The target was an LPS-assembly lipoprotein from Algimonas. Its site combined a helical stretch near the C-terminus, where hydrophobic side chains lay beside acidic ones, with loop segments from nearer the N-terminus. The binder was a 67-residue minibinder with three helices.

Target sequence: MKQLFTATAFALSIPLVGCAGFQPMHGTQSAQTAFSDMSVTVSDGKDEGDREAGYLIRQRLADRISAPEKPTYQLLIEPTAQRIGLGLTSGDFASRYDRLVSAKWTLRKSEDGAIVARGQTQSTATYSADRDPYRLQSTSNEATDRAARELADKLLTEVALELAELPTL

Starting binder sequence: DALSAFNNPDDFIRAIRRRLRASGGKNSPFARRLRRLLRKAEDKKLSPAQRRRLFAILIDIYRIAFQ

Predicted complex (target, then binder):
Amino acid sequence: MKQLFTATAFALSIPLVGCAGFQPMHGTQSAQTAFSDMSVTVSDGKDEGDREAGYLIRQRLADRISAPEKPTYQLLIEPTAQRIGLGLTSGDFASRYDRLVSAKWTLRKSEDGAIVARGQTQSTATYSADRDPYRLQSTSNEATDRAARELADKLLTEVALELAELPTL
Amino acid sequence: DALSAFNNPDDFIRAIRRRLRASGGKNSPFARRLRRLLRKAEDKKLSPAQRRRLFAILIDIYRIAFQ
């Protein structure tokens, strides 16, 4: 007449997480980003080429950044676009063109408008000359799209580095 | 999905360094600043909040620049 009672121990020990908060290998969707505290404005260009570049940059940024509720920082992007002839002939005809997309950018603090960083970024895409004006316009538009997408990506990485260097970390 | 292949922070940092070595801009201002940021992220004296912020920035740079 002896009963051995096994006491049920509730082990509420949460597993120790040595690298707490590091879960990037599963964050492949719209996770919180370094840009979540920053609004972005792309200014309208003076001419059609600059406006086209600005539109394409806005599209690429919309793929990368969500609009914040109350941004601490404001990024202004001022795009320009130009065409450069390559492969000159004796008649000054180009056989190829570069589409150069450039942007000045300014990072400001929302609180007081103070500039905390600024820079200039550029990107190029090359396309072939064509005597058919519709084919030339099509290849030029595709090159502008490539250059604008690359510029937007390069610009964001430069801004991310600036954000990492701000004293509020 | 390259980010899902990393099991820990040190493997992720090594992957960024590998991508920087393979790029044509080894001495660019961007590359120098990114290497400085990687060294800061390896500092064992960082607070957990500082590490989370730096790795969030590094993840965004990796996704944009190297994906």
């Amino acid at each position: 007449m002896k009963q051995l009672f096994t006491a049920t121990a509730f082990a509420l020990s949460i597993p120790l997480v040595g690298c707490a908060g590091f879960q990037p290998m599963h964050g492949t969707q719209s996770a919180q980003t370094a840009f979540s505290d920053m609004s972005v404005t792309v200014s309208d260009g003076k001419d059609e080429g600059d406006r086209e570049a600005g539109y394409l940059i806005r599209q690429r940024l919309a793929d990368r950044i969500s609009a914040p509720e109350k941004p601490t920082y404001q990024l202004l992007i001022e795009p320009t676009a130009q065409r450069i002839g390559l492969g000159l002939t004796s008649g000054d005809f180009a056989s190829r063109y570069d589409r150069l997309v450039s942007a000045k950018w300014t990072l400001r603090k929302s609180e007081d408008g103070a500039i905390v960083a600024r820079g200039q970024t550029q990107s190029t895409a090359t396309y072939s000359a064509d005597r058919d004006p519709y084919r030339l316009q099509s290849t030029s538009n595709e090159a502008t799209d490539r250059a604008a997408r690359e510029l937007a990506d390069k610009l964001l990485t430069e801004v991310a580095l600036e954000l990492a260097e701000l004293p509020t970390l | 999905d390259a980010l899902s292949a990393f099991n820990n922070p040190d493997d992720f940092i090594r992957a960024i360094r590998r991508r920087l070595r393979a790029s044509g801009g080894k001495n660019s201002p961007f590359a120098r600043r990114l290497r400085r940021l990687l060294r800061k992220a390896e500092d064992k004296k960082l607070s957990p909040a500082q590490r989370r912020r730096l790795f969030a920035i590094l993840i965004d740079i990796y996704r944009i620049a190297f994906q």

Every complex described here was a computer model, and every binding outcome was a prediction drawn from such models, with nothing measured.

In the starting model, the binder's second helix laid F30, R33 and L37 along the target's T157, L161 and A164. The binder's R33 formed salt bridges with target E162 and E165, and its R36 also paired with E165. From the third helix, binder I57, I61 and I64 met a largely nonpolar surface that included target A34, F35, L156 and A160, while binder D60 hydrogen-bonded to the backbone of target A34. Binder P9 and F55 rested against target F22.

Each candidate carried one or more mutations and was compared with the parent, meaning the best design up to that point. Mutations always refer to the binder.

The first candidate combined N8Q, R36K and A65I, and the target was predicted to be bound worse than by the parent. In the third helix, I65 made fuller contact with target T157 than alanine had. However, the loop residue at position 8 lost its faint touch on target F22, K36 did not keep the salt bridge to target E165, and the pose shifted. Lysine preserves arginine's charge but has less reach and fewer hydrogen-bond donors, which may have mattered, although no single mutation could be blamed.

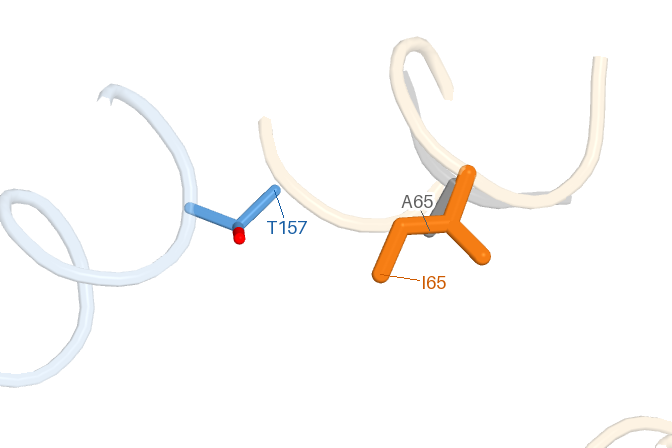
A65I beside target T157, with the old binder laid onto the new pose, the old side chain in gray, the new one in orange and the target's residues in blue. Each close-up shows one of several predicted models, with close polar atoms joined by dashes; the discussion ignores those that don't recur across predictions.

A candidate with F30S, L37D and A65E was assessed next, and the predicted effect was strongly detrimental. It could not be placed on the target with confidence. In the parent, binder F30 had covered target T157 and L161, L37 had rested on target A164, and A65 had grazed target T157. The mutations made all three positions polar and brought negative charge toward an already acidic helix. Either effect could plausibly have undone the interface.

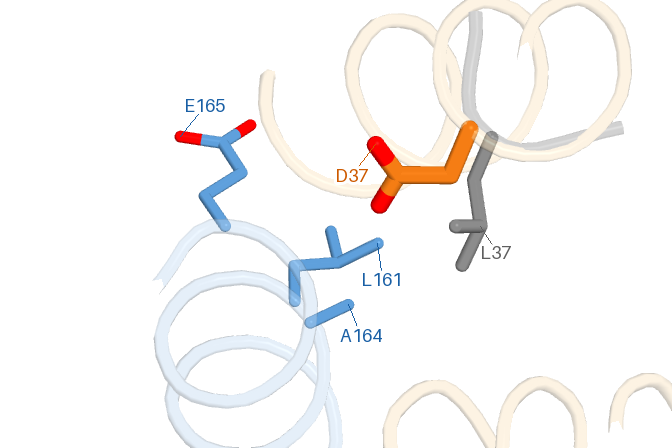
L37D near target L161, A164 and E165, with the variant laid onto the earlier design's pose.

With A49E, predicted binding was essentially unaffected. This position in the binder's third helix made no lasting contact with the target as either alanine or glutamate, so the new charge had no evident partner to attract or repel. The parent was kept.

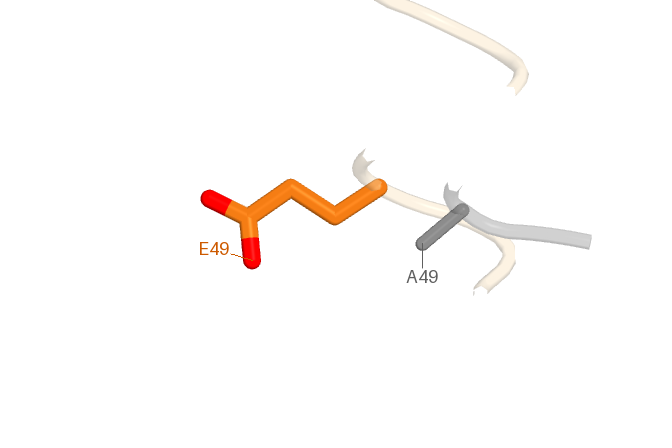
A49E, with no target residue close enough to be drawn.

Following S4F, the target was expected to be bound about as well as by the parent. Serine in the binder's N-terminal loop had made no persistent contact, whereas phenylalanine reached target M25. Aromatic rings and methionine often pair well, but an added contact from a possibly mobile loop was not enough to earn the mutation a place.

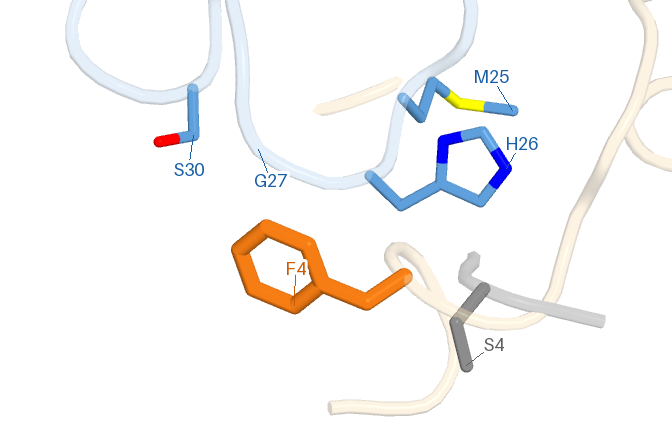
S4F with target M25, H26, G27 and S30.

The R63K candidate was judged inconsequential for predicted binding. Binder R63, in the third helix, had stood close to target R64, an unfavorable pairing of like charges. Lysine no longer engaged the target, and the pose shifted. Exchanging one positive residue for another apparently offered nothing useful, even with that close approach gone.

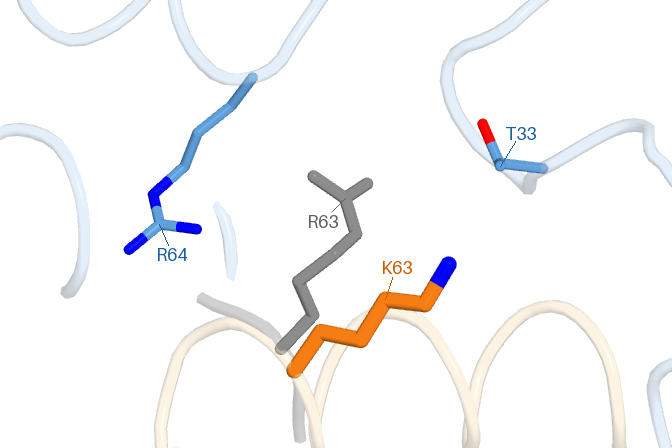
R63K near target T33 and R64.

As for P9E, modeled binding was much the same. Proline in the binder's first helix had leaned on target F22. Glutamate gave up that contact and the pose moved, which suggested that this small nonpolar contact was dispensable. The parent again stood.

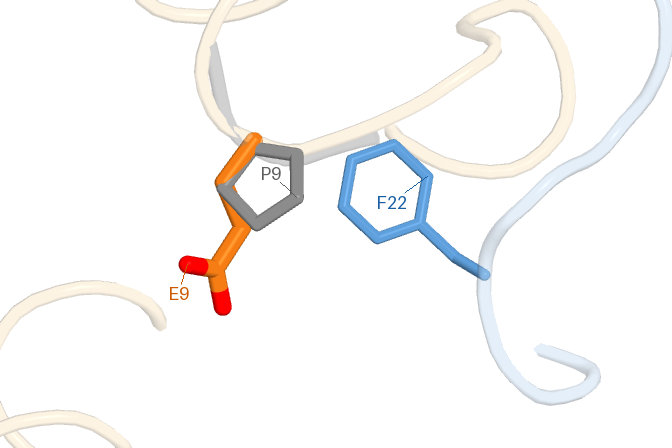
P9E and target F22, with the old binder laid onto the new pose.

After R33F, the target was predicted to be bound far worse than by the parent, and no reliable arrangement of the complex emerged. Binder R33 had done two jobs from the second helix, lying against target L161 while its charged tip paired with target E162 and E165. Phenylalanine could offer a nonpolar surface but nothing to the glutamates. The likely lesson was that this spot needed charge as well as packing.

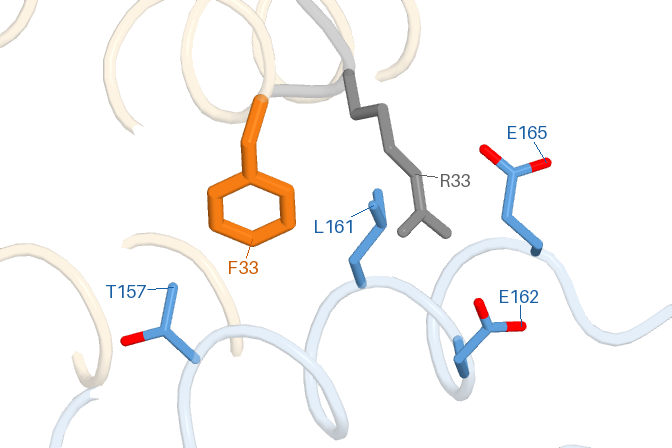
R33F with target T157, L161, E162 and E165.

A candidate carrying R33V, I61L and R63H received a strongly detrimental prediction. The binder adopted a different pose, in which V33 touched target T157 and L161 but the salt bridges from that position were gone. Binder L61 kept the contact with target A160 and lost the one with L161, and H63 had no regular partner. The result agreed with a need for arginine at position 33, though the accompanying mutations prevented a clean attribution.

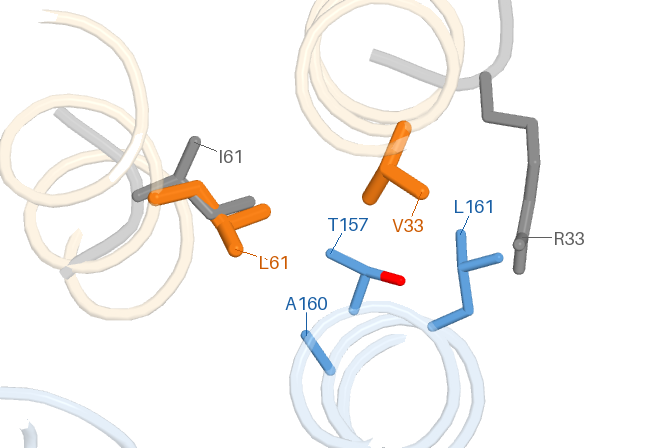
R33V and I61L near target T157, A160 and L161, with the old binder laid onto the new pose.

In the case of I57W, predicted binding suffered badly, and the model could not settle on a trustworthy pose. Binder I57 had fitted against target A34, A160 and A164, where a loop met the helical stretch. Alanines let a partner helix approach closely, so there was probably too little room for tryptophan's large, rigid rings.

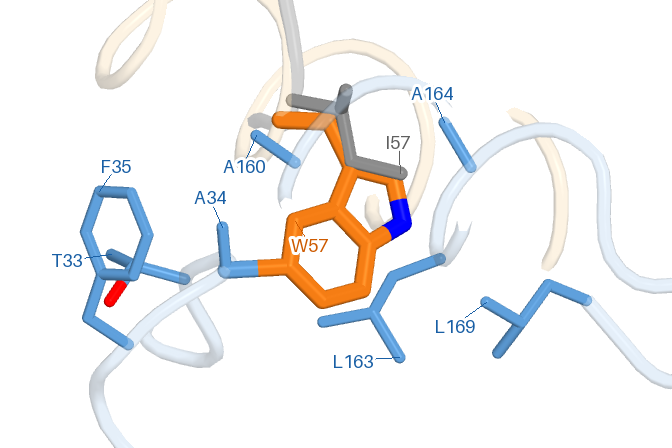
I57W among target A34, F35, A160, L163 and A164.

Following L37F, the target was expected to be bound much less well than by the parent. Leucine in the binder's second helix had touched target A164. Phenylalanine kept that contact and added target L161, and elsewhere binder I59 came to rest on target M25. Yet the salt bridge between binder R33 and target E165 disappeared. The larger ring may have disturbed its neighbor one helical turn away, at a cost that the extra nonpolar contact did not repay.

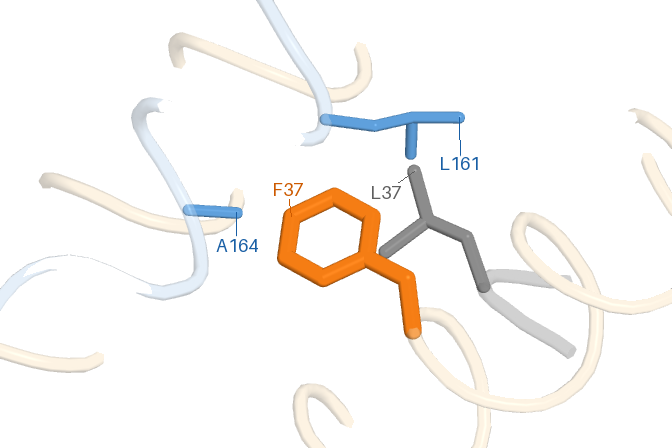
L37F against target L161 and A164.

The S4D candidate came out as neutral in the prediction. Neither serine nor aspartate held a contact with the target, although the pose shifted. This position in the binder's loop had now accepted both an aromatic and an acidic side chain with little consequence.

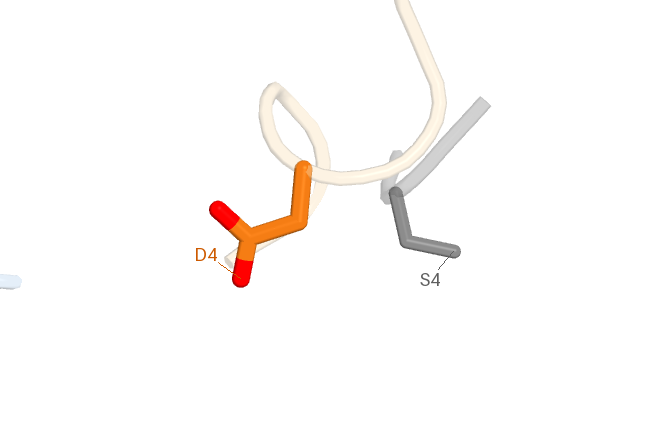
S4D, with the old binder laid onto the new pose and no target residue close enough to be drawn.

When S4D was combined with R53F and I61V, predicted binding suffered. Binder D4 again stayed free of the target. In the third helix, position 53 traded arginine's contact with target L169 for a phenylalanine contact with L163. Binder V61 only brushed target T157 and A160, where isoleucine had sat firmly on A160 and L161, and the pose shifted. Since S4D alone had been neutral, suspicion fell on the two helix mutations, but this candidate could not separate them.

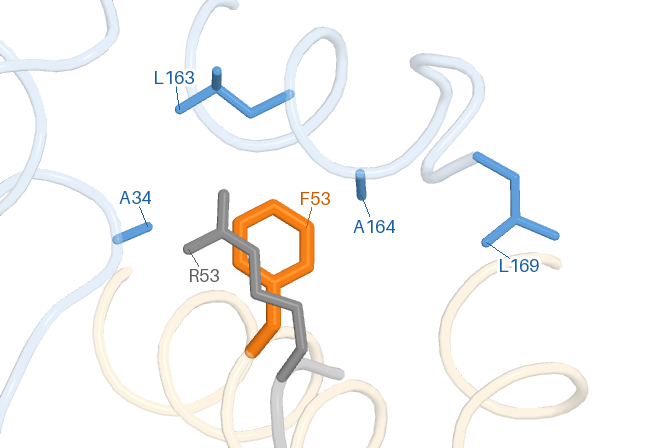
R53F with target A34, L163, A164 and L169.

With D1E, S4T and I59V together, the target was predicted to be bound about as well as by the parent. Binder positions 1 and 4 had no stable contacts before or after. Shortening I59 in the third helix removed only a glancing touch on target P24. These conservative mutations at the margins were not retained.

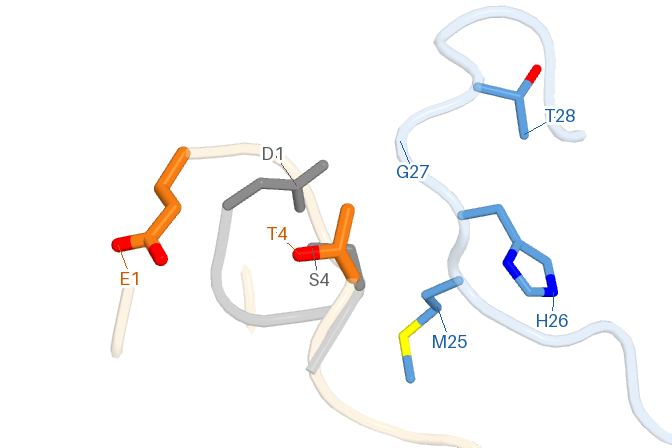
S4T and D1E, shown with target M25, H26, G27 and T28.

For the I61W candidate, the computed verdict was severely detrimental. No dependable pose was found. Binder I61 had sat directly against target A160 and L161, one turn along the helix from I57. As at that position, tryptophan was probably too bulky for the space between the two helices.

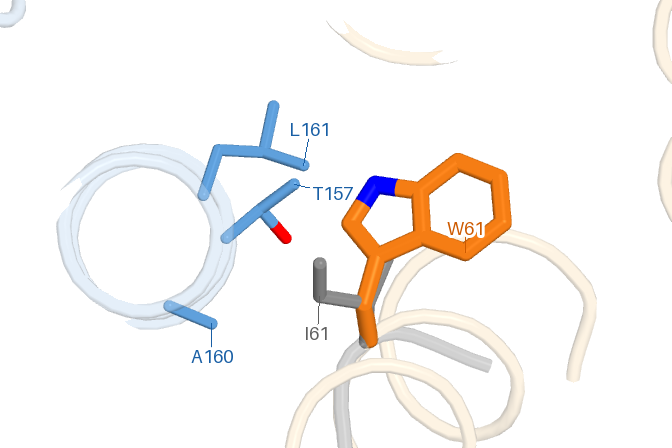
I61W beside target T157, A160 and L161.

On combining R33H, L34E and I61V, modeled binding fell steeply, and the binder's placement became uncertain. Histidine, shorter than arginine and mostly uncharged, was poorly suited to reach target E162 and E165. L34E put an acid where the binder's second helix had lightly touched target L161, and I61V trimmed a side chain that had met target A160 and L161. Any of these could have contributed.

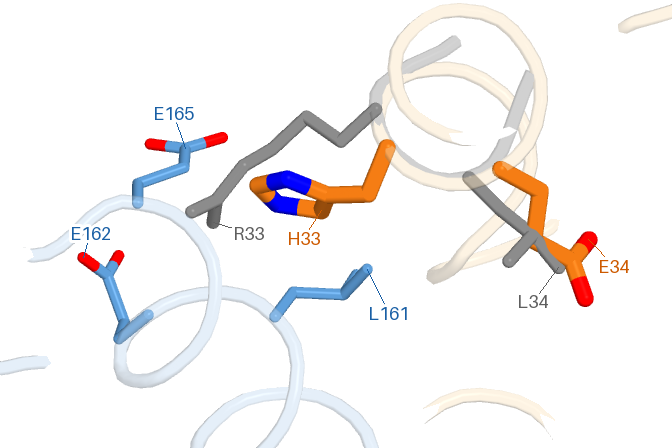
R33H and L34E near target L161, E162 and E165, with the variant laid onto the earlier design's pose.

Following I64L, the target was predicted to be bound far better than by the parent. Near the end of the binder's third helix, leucine met the same target residues as isoleucine had: F35, R64, D153, L156 and T157. The pose shifted, and binder K40 gained a contact with target L169. The contacts alone did not explain so large a gain. Leucine branches farther from the backbone and is more comfortable in a helix, so it may have seated better in the same space. This candidate became the parent.

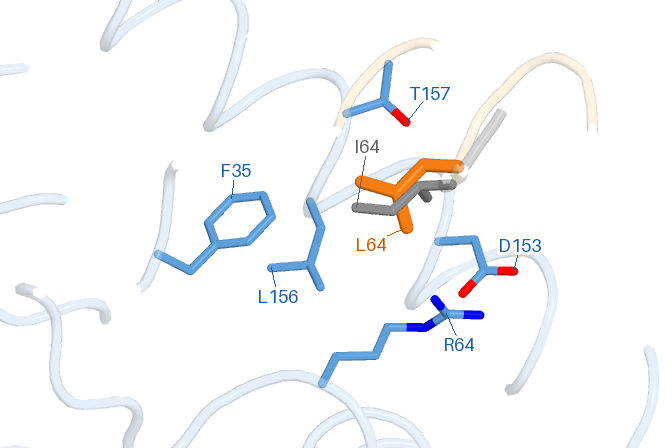
I64L among target F35, R64, D153, L156 and T157.

R53F was then assessed by itself on the new parent, and the prediction was strongly detrimental. In this parent, binder R53 hydrogen-bonded to the backbone of target T33 and A34 and also touched L169. Phenylalanine reached target L163 and L169 but could not supply those hydrogen bonds. As the pose shifted, binder A56 gained target T33, while K40 lost target L169 and L64 lost target T157. Arginine's hold on the target loop seemed to be worth more than the added hydrophobic contact.

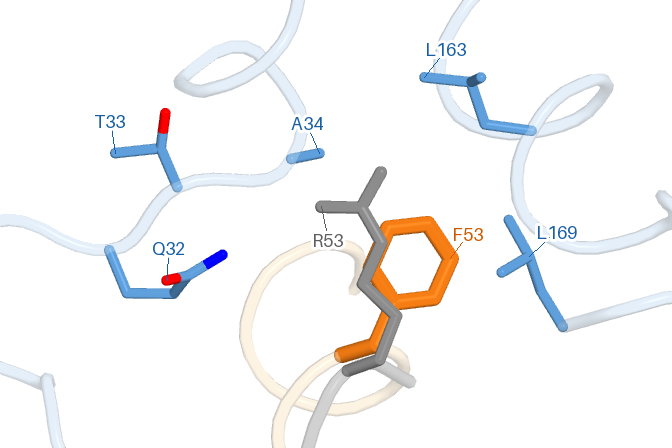
R53F with target Q32, T33, A34, L163 and L169.

With D1S, I59A and R63E, predicted binding improved. Binder position 1 remained out of contact, and A59 gave up isoleucine's contact with target M25. Position 63 went from an arginine grazing target M25 to a glutamate grazing target R64. Elsewhere, binder L3 settled against target F22 and K40 left target L169. An acid near the target's arginine was a plausible benefit, but the contact was faint and no mutation was isolated. All three were carried forward.

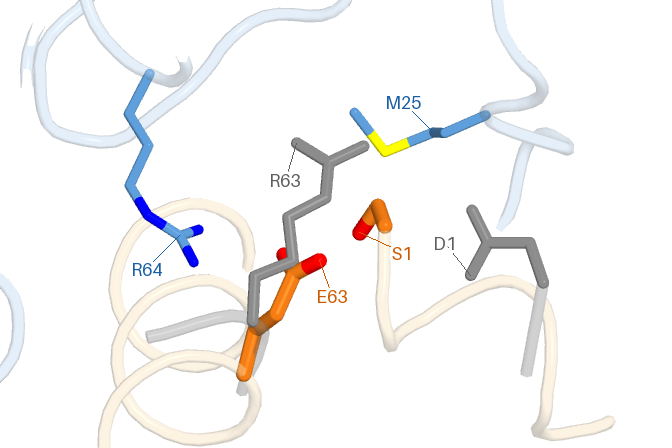
R63E and D1S, shown with target M25 and R64.

That candidate was the best design overall. It carried D1S, I59A, R63E and I64L, had a confidently modeled interface, and was predicted to bind far better than the starting design.

Final binder sequence: SALSAFNNPDDFIRAIRRRLRASGGKNSPFARRLRRLLRKAEDKKLSPAQRRRLFAILADIYELAFQ

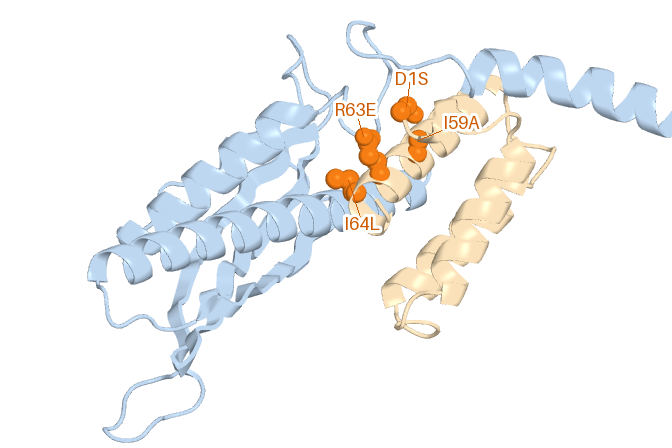
The whole final complex, with the target in pale blue, the binder in pale orange and the side chains that differ from the start as orange spheres.

Taken together, the predictions favored medium-sized aliphatic side chains at the center of the binder's interface: L37 against target A164, I57 and I61 around target A160, and leucine in preference to isoleucine at position 64, beside target F35 and L156. They also favored arginine at binder position 33, for target E162 and E165, and at position 53, for the backbone of target T33 and A34. Binder F30 and R36 were changed only alongside other residues, and D60 and F55 were never changed, so the case for keeping them rested mainly on their contacts.

Binder positions 4, 9 and 49 tolerated the substitutions tried, and glutamate at 63, facing target R64, was a reasonable but unproven preference. What the predictions argued against was aromatic bulk at binder positions 37, 57 and 61, polar or acidic residues on the nonpolar face of the second helix, and giving up the salt bridges of R33 or the hydrogen bonds of R53 in exchange for more hydrophobic contact.